# Fitting a minibinder around a phenylalanine

A phenylalanine juts from a surface helix of a rhodanese domain-containing protein from Trypanosoma, with small alanines and positively charged lysines nearby. This protein was the target for a 71-residue minibinder.

Target sequence: MGQSTSYEELDRKRALNKFHMAALLKSKRSGKSENTFIVDVRDAFEVKRYGTIPFSVHIPSSEVRSAFRMSPTAFETKYKIRMPQASDKIVFFDQRHGRAATAVDVVEALGYRAATYFADGYNEWSKFTQGEQEEDL

Starting binder: MRKLTAGERRRVRRRLDETSRRFIEALKAGRLTEAQKMRGFLRVLSLADALGDDELFQEVVDTIAPFDDSN

Here is the predicted structure of the unmutated complex.
């Protein structure tokens, strides 16, 4: 079974770029990659002012440690999605990347084995998604 | 939305192969702006998605994404 490495197999050695993120979103729109979570760690003001990436959950960086220590029921009540399991893929993003990289370290210490971050950040993401992605030309 | 006929699938597969090859050649040549890179990538991904072949979709991602400046 010679499968190519997938974006769902991302490891900590390499952060995601905008192309990996676009592919992940395409996959999620097709109803796939449900065990990959996208987490916006910006503060509430940034999310309100600039919006967020589709399919993401907002967990401000200051809340990451406590959020990932919650019971599954408490997490779901607060964030409106199921709590990621330790083996699930988690992609953190920030306005650029600093808080996201820190969030990876935090959840790794809590036992999450497949956390990574979107290195280009929301700033780069917004530049090429403003005109919607349903049109390619 | 609609399922492709066998003929349509063969045509889409050929278009995917040709579009991917030309896009990769352009990436290697360094001639594309960032917007052109994303537009071309999404075009290739859309062709792969239309075929419904998850393995092929991932192969496209693995082949093309490393040509960005991430490495």
């Amino acid at each position: 079974m010679g499968q190519s490495t997938s974006y769902e197999e991302l490891d900590r050695k390499r952060a995601l770029n905008k192309f990996h993120m676009a592919a992940l979103l395409k996959s999620k729109r097709s109803g796939k990659s449900e065990n990959t979570f996208i987490v916006d760690v910006r503060d509430a003001f940034e999310v309100k002012r600039y919006g967020t990436i589709p399919f993401s959950v907002h967990i401000p960086s200051s809340e990451v440690r406590s959020a990932f220590r919650m019971s599954p029921t408490a997490f779901e009540t607060k964030y409106k999605i199921r709590m990621p399991q330790a083996s699930d893929k988690i992609v953190f993003f920030d306005q650029r990347h600093g808080r996201a990289a820190t969030a990876v370290d935090v959840v790794e210490a809590l036992g999450y084995r497949a956390a990574t971050y979107f290195a280009d950040g929301y700033n780069e993401w917004s530049k090429f998604t403003q005109g919607e992605q349903e049109e390619d030309l | 939305m609609r399922k492709l006929t066998a003929g349509e699938r063969r045509r889409v597969r050929r278009r995917l192969d040709e579009t991917s090859r030309r896009f990769i050649e352009a990436l290697k040549a360094g001639r594309l702006t960032e917007a052109q890179k994303m537009r071309g990538f999404l075009r290739v991904l859309s062709l792969a998605d239309a075929l419904g072949d998850d393995e092929l979709f991932q192969e496209v991602v693995d082949t093309i994404a490393p040509f960005d400046d991430s490495n």

The structures and binding effects described here were model predictions, and experiments might show something different.

At the start, the binder's second and third helices lay against target F19, A22 and A23, while polar side chains reached target K18, K26 and K32. Each trial made one or two replacements in the parent, meaning the best binder so far, and only improvements were carried forward.

## 1. E59D

Binder E59, on helix 3, had no steady contact with the target. The E59D variant was predicted to be a weaker binder than the parent, and it could not be placed with confidence. The contacts do not explain this, though aspartate generally suits a helix less well than glutamate.

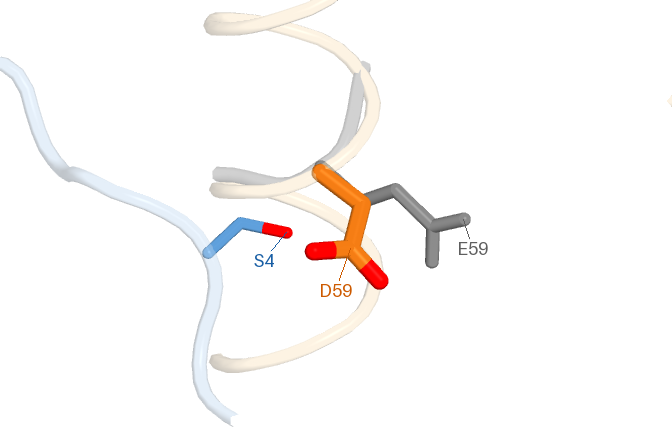
E59D overlaid on the parent's pose near target S4, with the old side chain gray, the new one orange and the target blue. Throughout, dashed lines are the polar contacts of just the one model drawn; the text counts only contacts that most of the models share.

## 2. L42G and R43L

On binder helix 2, L42 grazed target A22 and R43 grazed target L137. Replacing them with glycine and leucine gave a looser predicted binder than the parent, with no reliable pose. Flexible glycine may have destabilized the helix, but its effect was not separated from that of R43L.

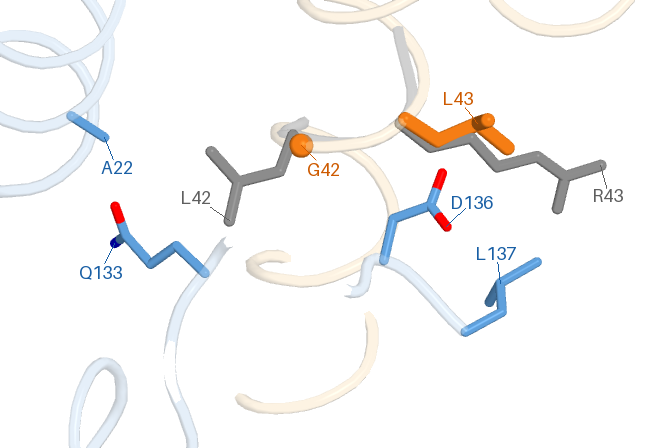
L42G and R43L overlaid on the parent's pose, with target A22 and L137.

## 3. K37H and F57I

Binder K37, on helix 2, rested against target F19, and F57, on helix 3, against target K26. With K37H and F57I, predicted binding suffered. The binder's placement became uncertain, perhaps because the shorter side chains could not cover the same surface.

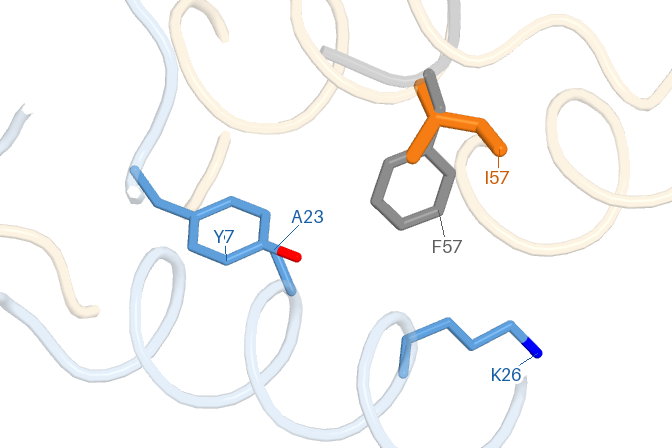
F57I overlaid on the parent's pose, with target Y7, A23 and K26.

## 4. A35H

Binder A35, on helix 2, made no lasting target contact. The A35H variant, set against the parent, was a stronger predicted binder and became the new parent. The histidine packed against target F128, suggesting that its ring spanned a gap that alanine's methyl group could not.

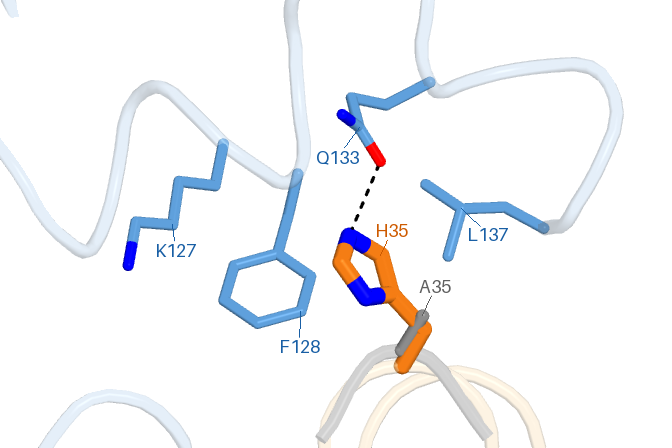
A35H with target K127, F128, Q133 and L137.

## 5. E34D and S46A

On binder helix 2, E34 formed a salt bridge with target K18, and S46 a hydrogen bond with target K26. The variant with E34D and S46A was computed to bind more weakly than the parent.

The pose shifted. Binder D34 met target F128 but sat near the like charge of target E124. Binder A46 only brushed target K26, although binder D49 now packed there. Losing two polar links and adding repulsion probably outweighed the new packing.

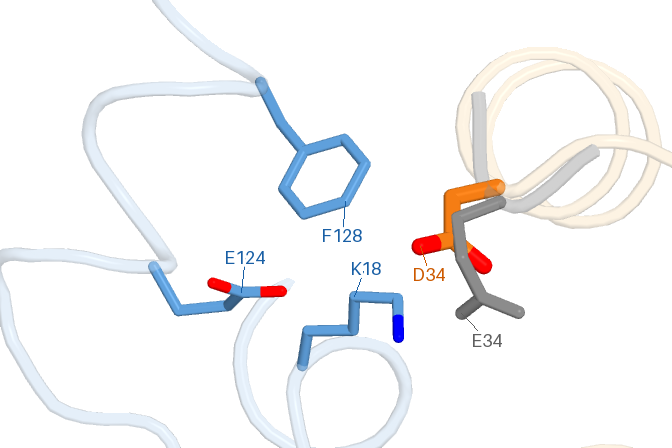
E34D with target K18, E124 and F128.

## 6. M38F and F41I

Binder M38 nestled among target K18, F19, A22 and F128, while F41, a turn along helix 2, covered target F19 and A23. M38F with F41I produced a far looser predicted binder than the parent. No dependable pose emerged. A rigid ring may not fit where methionine could bend, and isoleucine may be a poor substitute for a flat aromatic face.

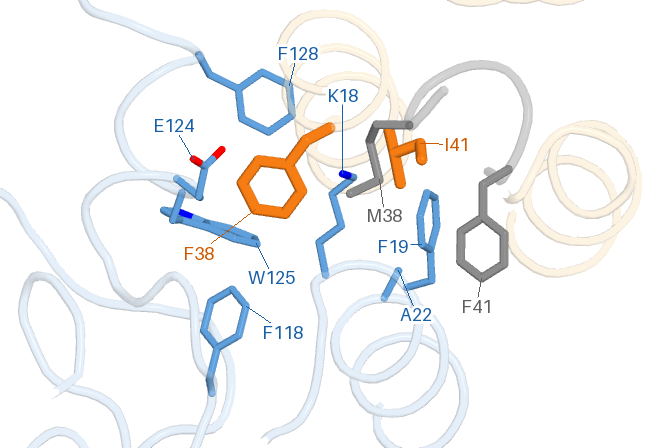
M38F and F41I with target K18, F19, A22 and F128.

## 7. F41R

This trial changed only binder F41, the ring against target F19 and A23. With arginine there, predicted binding suffered badly, and the binder had no convincing placement. The likely reason is that a charged group is costly to bury against these nonpolar residues.

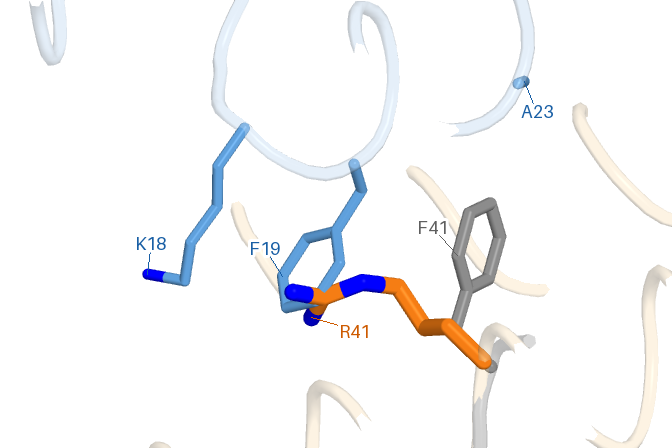
F41R overlaid on the parent's pose, with target K18, F19 and A23.

## 8. A65G

Binder A65, on helix 3, touched target H20 and made a backbone hydrogen bond to target N17. Set against the parent, A65G was a far weaker predicted binder, with an uncertain pose. Glycine can make the same backbone bond, so the cost probably came from the missing methyl group or a floppier helix.

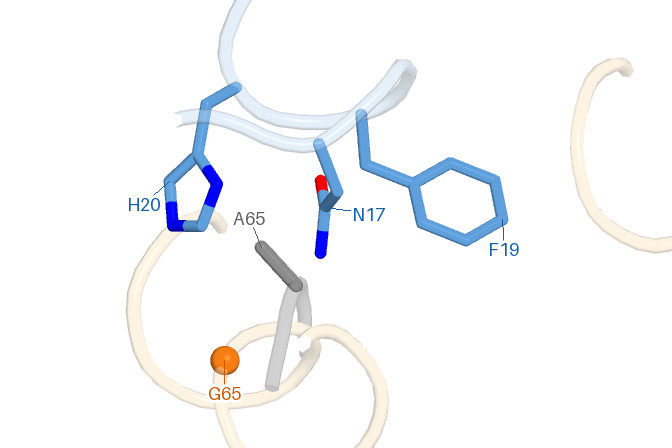
A65G overlaid on the parent's pose, with target N17, F19 and H20.

## 9. F57L and V61A

On binder helix 3, F57 lightly touched target A23 and K26, and V61 packed against target A23. The variant with F57L and V61A was predicted to be much weaker than the parent and could not be positioned reliably. Shrinking both side chains may have left too little surface to meet the small target alanine.

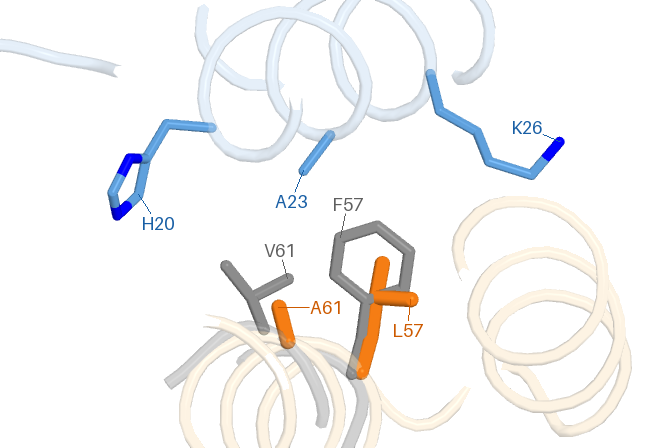
F57L and V61A overlaid on the parent's pose, with target H20, A23 and K26.

## 10. S46D and E55R

Binder S46 hydrogen-bonded to target K26, while E55, on helix 3, had no steady target partner. S46D with E55R gave a tighter predicted binder than the parent, and both were kept.

Binder D46 formed a salt bridge with target K26, and binder S70 gained a hydrogen bond to target K18. The new charge pair is the most direct explanation, though binder R55 could have helped without steadily touching the target.

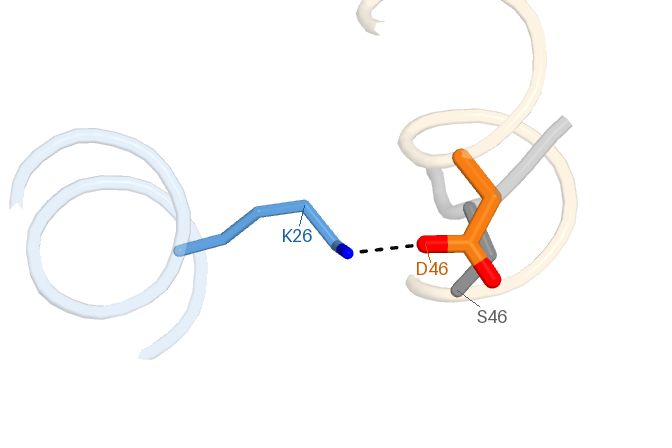
S46D with target K26.

## 11. E34A and L45Q

Binder E34 paired with target K18 and touched target F128, while L45, also on helix 2, lay across target A23 and K26. With E34A and L45Q, modelled binding suffered greatly, leaving no trustworthy pose. Removing a salt bridge and putting a polar amide on a nonpolar patch could each have contributed.

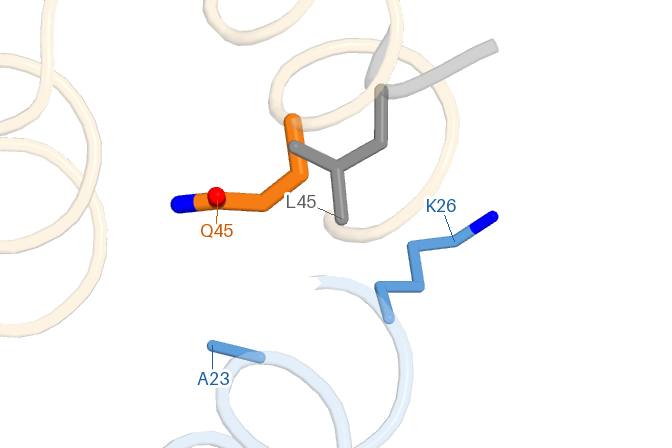
L45Q with target A23 and K26.

## 12. D49E and D54S

Binder D49 (helix 2) and D54 (helix 3) both formed salt bridges with target K32, and D49 also hydrogen-bonded to target S30. Set against the parent, D49E with D54S was about equivalent in predicted binding and was not kept.

Binder E49 held on to target S30 and paired with target K26, while binder S54 made no steady contact. The new salt bridge may have offset those lost.

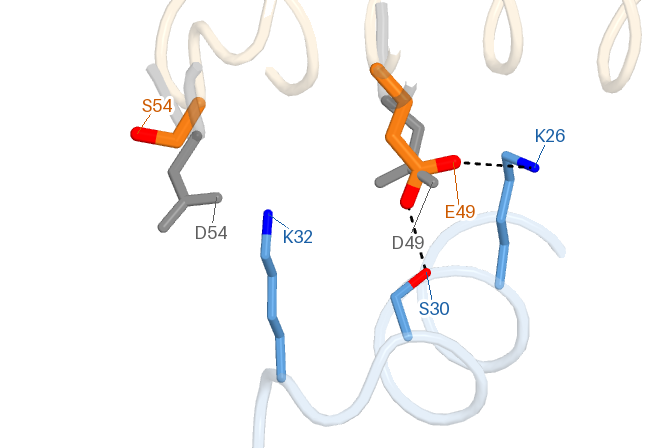
D49E and D54S with target K26, S30 and K32.

## 13. R2E and L45A

Binder R2, in a loop, skimmed target S30, and L45 covered target A23 and K26. The variant with R2E and L45A was a far weaker predicted binder than the parent, and its pose was unresolved. Lost leucine packing is a plausible cause, although the charge reversal cannot be excluded.

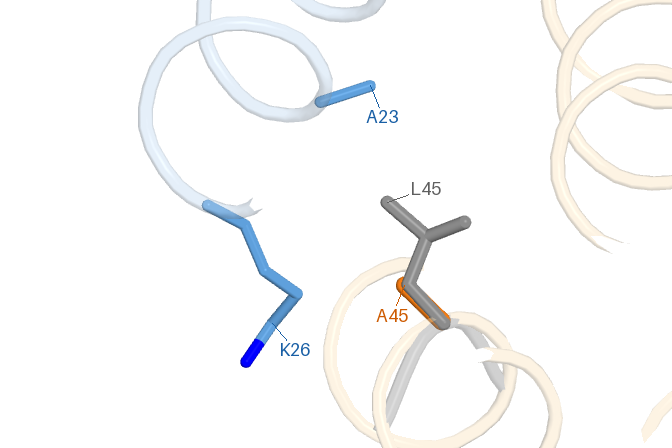
L45A overlaid on the parent's pose, with target A23 and K26.

## 14. V61L and D68H

Binder V61 touched target A23. Binder D68, in a loop, lay against target N17 and F19 and paired with target K18, close to the like charge of target D120. V61L with D68H made a much looser predicted binder than the parent.

In a shifted pose, binder L61 reached target H20 and A23, while H68 packed against target N17, K18 and F19 and hydrogen-bonded to target D120. However, target K18 lost both that salt bridge and its bond to binder S70, which may have outweighed the relief of repulsion.

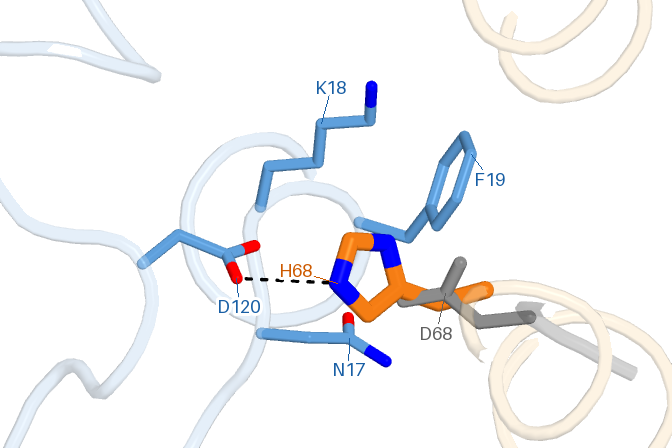
D68H with target N17, K18, F19 and D120.

## 15. D49Q and I64V

Binder D49 linked to target S30 and K32, while I64, on helix 3, had no consistent target contact. With D49Q and I64V, predicted binding improved greatly, and this variant became the parent.

Binder Q49 lay along target K26 and hydrogen-bonded to its backbone, and binder V64 met target F19. Elsewhere, binder E34 gained packing against target K18, L42 against target K26, and H35 bonded to the backbone of target K127. Such scattered gains suggest that the whole binder seated more closely, though neither replacement can be credited alone.

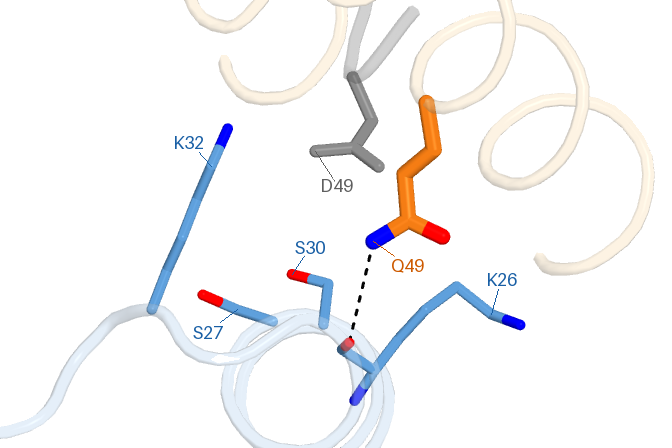
D49Q with target K26, S27, S30 and K32.

## 16. F41A and D54F

Binder F41 covered target F19 and A23, and D54 lay against target K32 in a salt bridge. Compared with the parent, F41A with D54F was predicted to bind far more weakly, without a credible pose. Removing the central ring probably left a hollow, and phenylalanine at binder position 54 could not pair with a lysine as aspartate had.

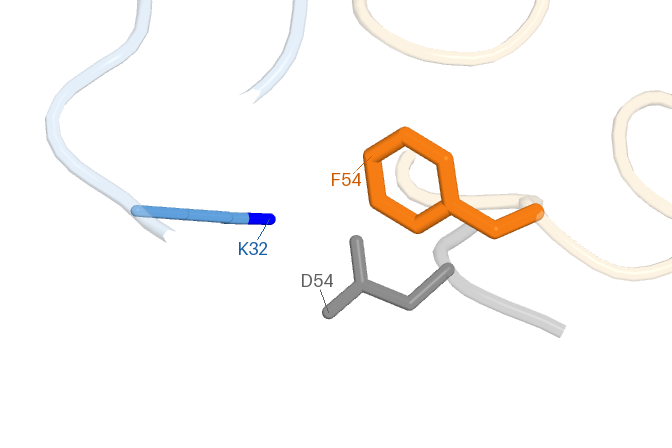
D54F overlaid on the parent's pose, with target K32.

## 17. Q49M

Binder Q49 packed against target K26 and bonded to its backbone. The Q49M variant was about the same as the parent in predicted binding, so glutamine stayed.

Methionine kept the packing without the hydrogen bond. Binder L45 and F57 lost their packing against target K26, and binder D68 came near the like charge of target E124. The tie suggests that the backbone bond was not essential.

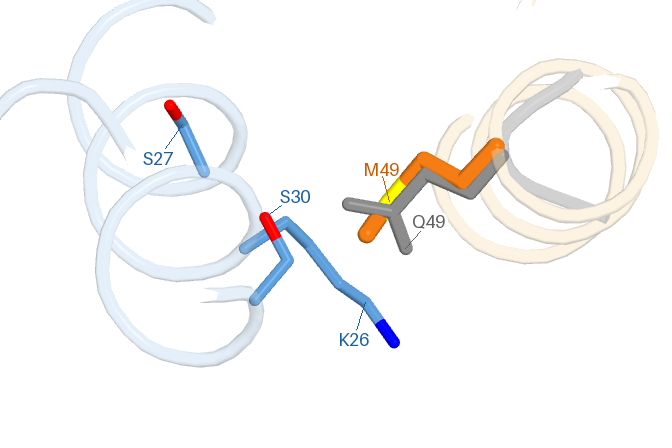
Q49M with target K26, S27 and S30.

## 18. K37H and F41L

Binder K37 and F41 both touched target F19, with F41 also reaching target A23. K37H with F41L yielded a far looser predicted binder than the parent.

Both new side chains still met target F19, but leucine missed target A23 and the pose shifted. Binder V64 left target F19, A65 and D68 let go of target N17, and E34 approached the like charge of target E124. New packing between binder F67 and target H20 apparently did not compensate.

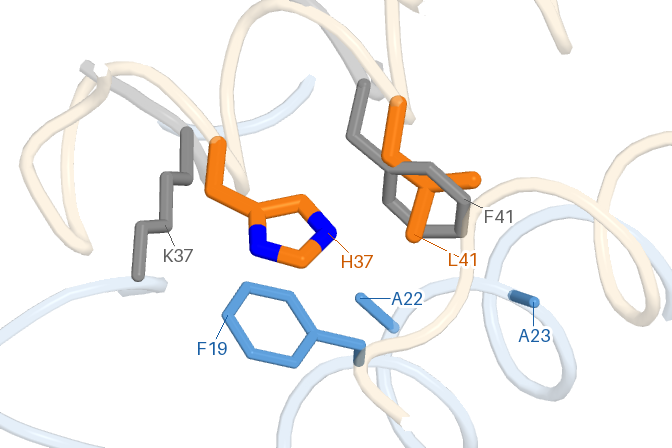
F41L and K37H with target F19, A22 and A23.

## 19. L45A and F57M

Binder L45 and F57 each lay against target A23 and K26. With L45A and F57M, computed binding suffered severely.

Binder A45 still touched target K26 and M57 grazed it, but neither reached target A23, which also lost binder F41. Binder H35 parted from target K127 and F128. Binder V61 and S70 gained contacts with target H20 and E124, respectively, but thinner packing at the center probably mattered more.

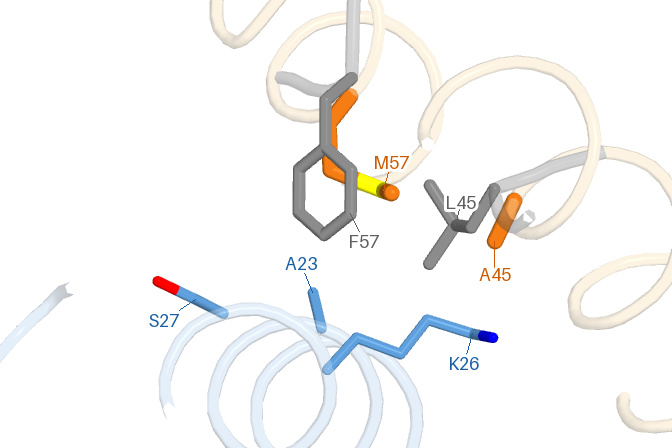
F57M and L45A with target A23, K26 and S27.

## What this target wants

The best design came from trial 15. It carried A35H, S46D, D49Q, E55R and I64V, had a confidently modelled interface, and was predicted to bind far better than the start.

Final binder: MRKLTAGERRRVRRRLDETSRRFIEALKAGRLTEHQKMRGFLRVLDLAQALGDDRLFQEVVDTVAPFDDSN

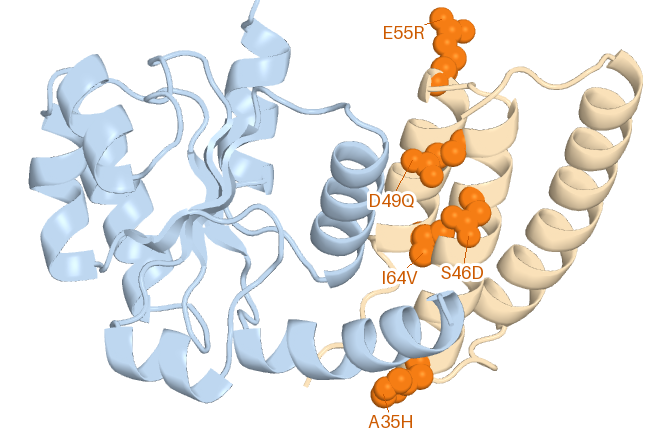
The final complex, with the target pale blue, the binder pale orange and side chains that differ from the start as orange spheres.

The predictions favor a nonpolar core over target F19, A22 and A23, built from binder M38, F41, L45, F57 and V64, with alanine at binder position 65 against target H20. Every variant that replaced F41 or L45 fared far worse, although most also carried a second replacement.

Around that core, they favor acidic side chains facing the lysines: binder E34 and D68 for target K18, D46 for target K26, and perhaps D54 for target K32. Histidine suits binder position 35, beside target F128, and a long neutral side chain, glutamine or methionine, suits position 49 along target K26.

They argue against putting glycine in the binding helices, adding charged or polar groups to the core, shrinking the side chains around target A23, and giving up the salt bridges to target K18.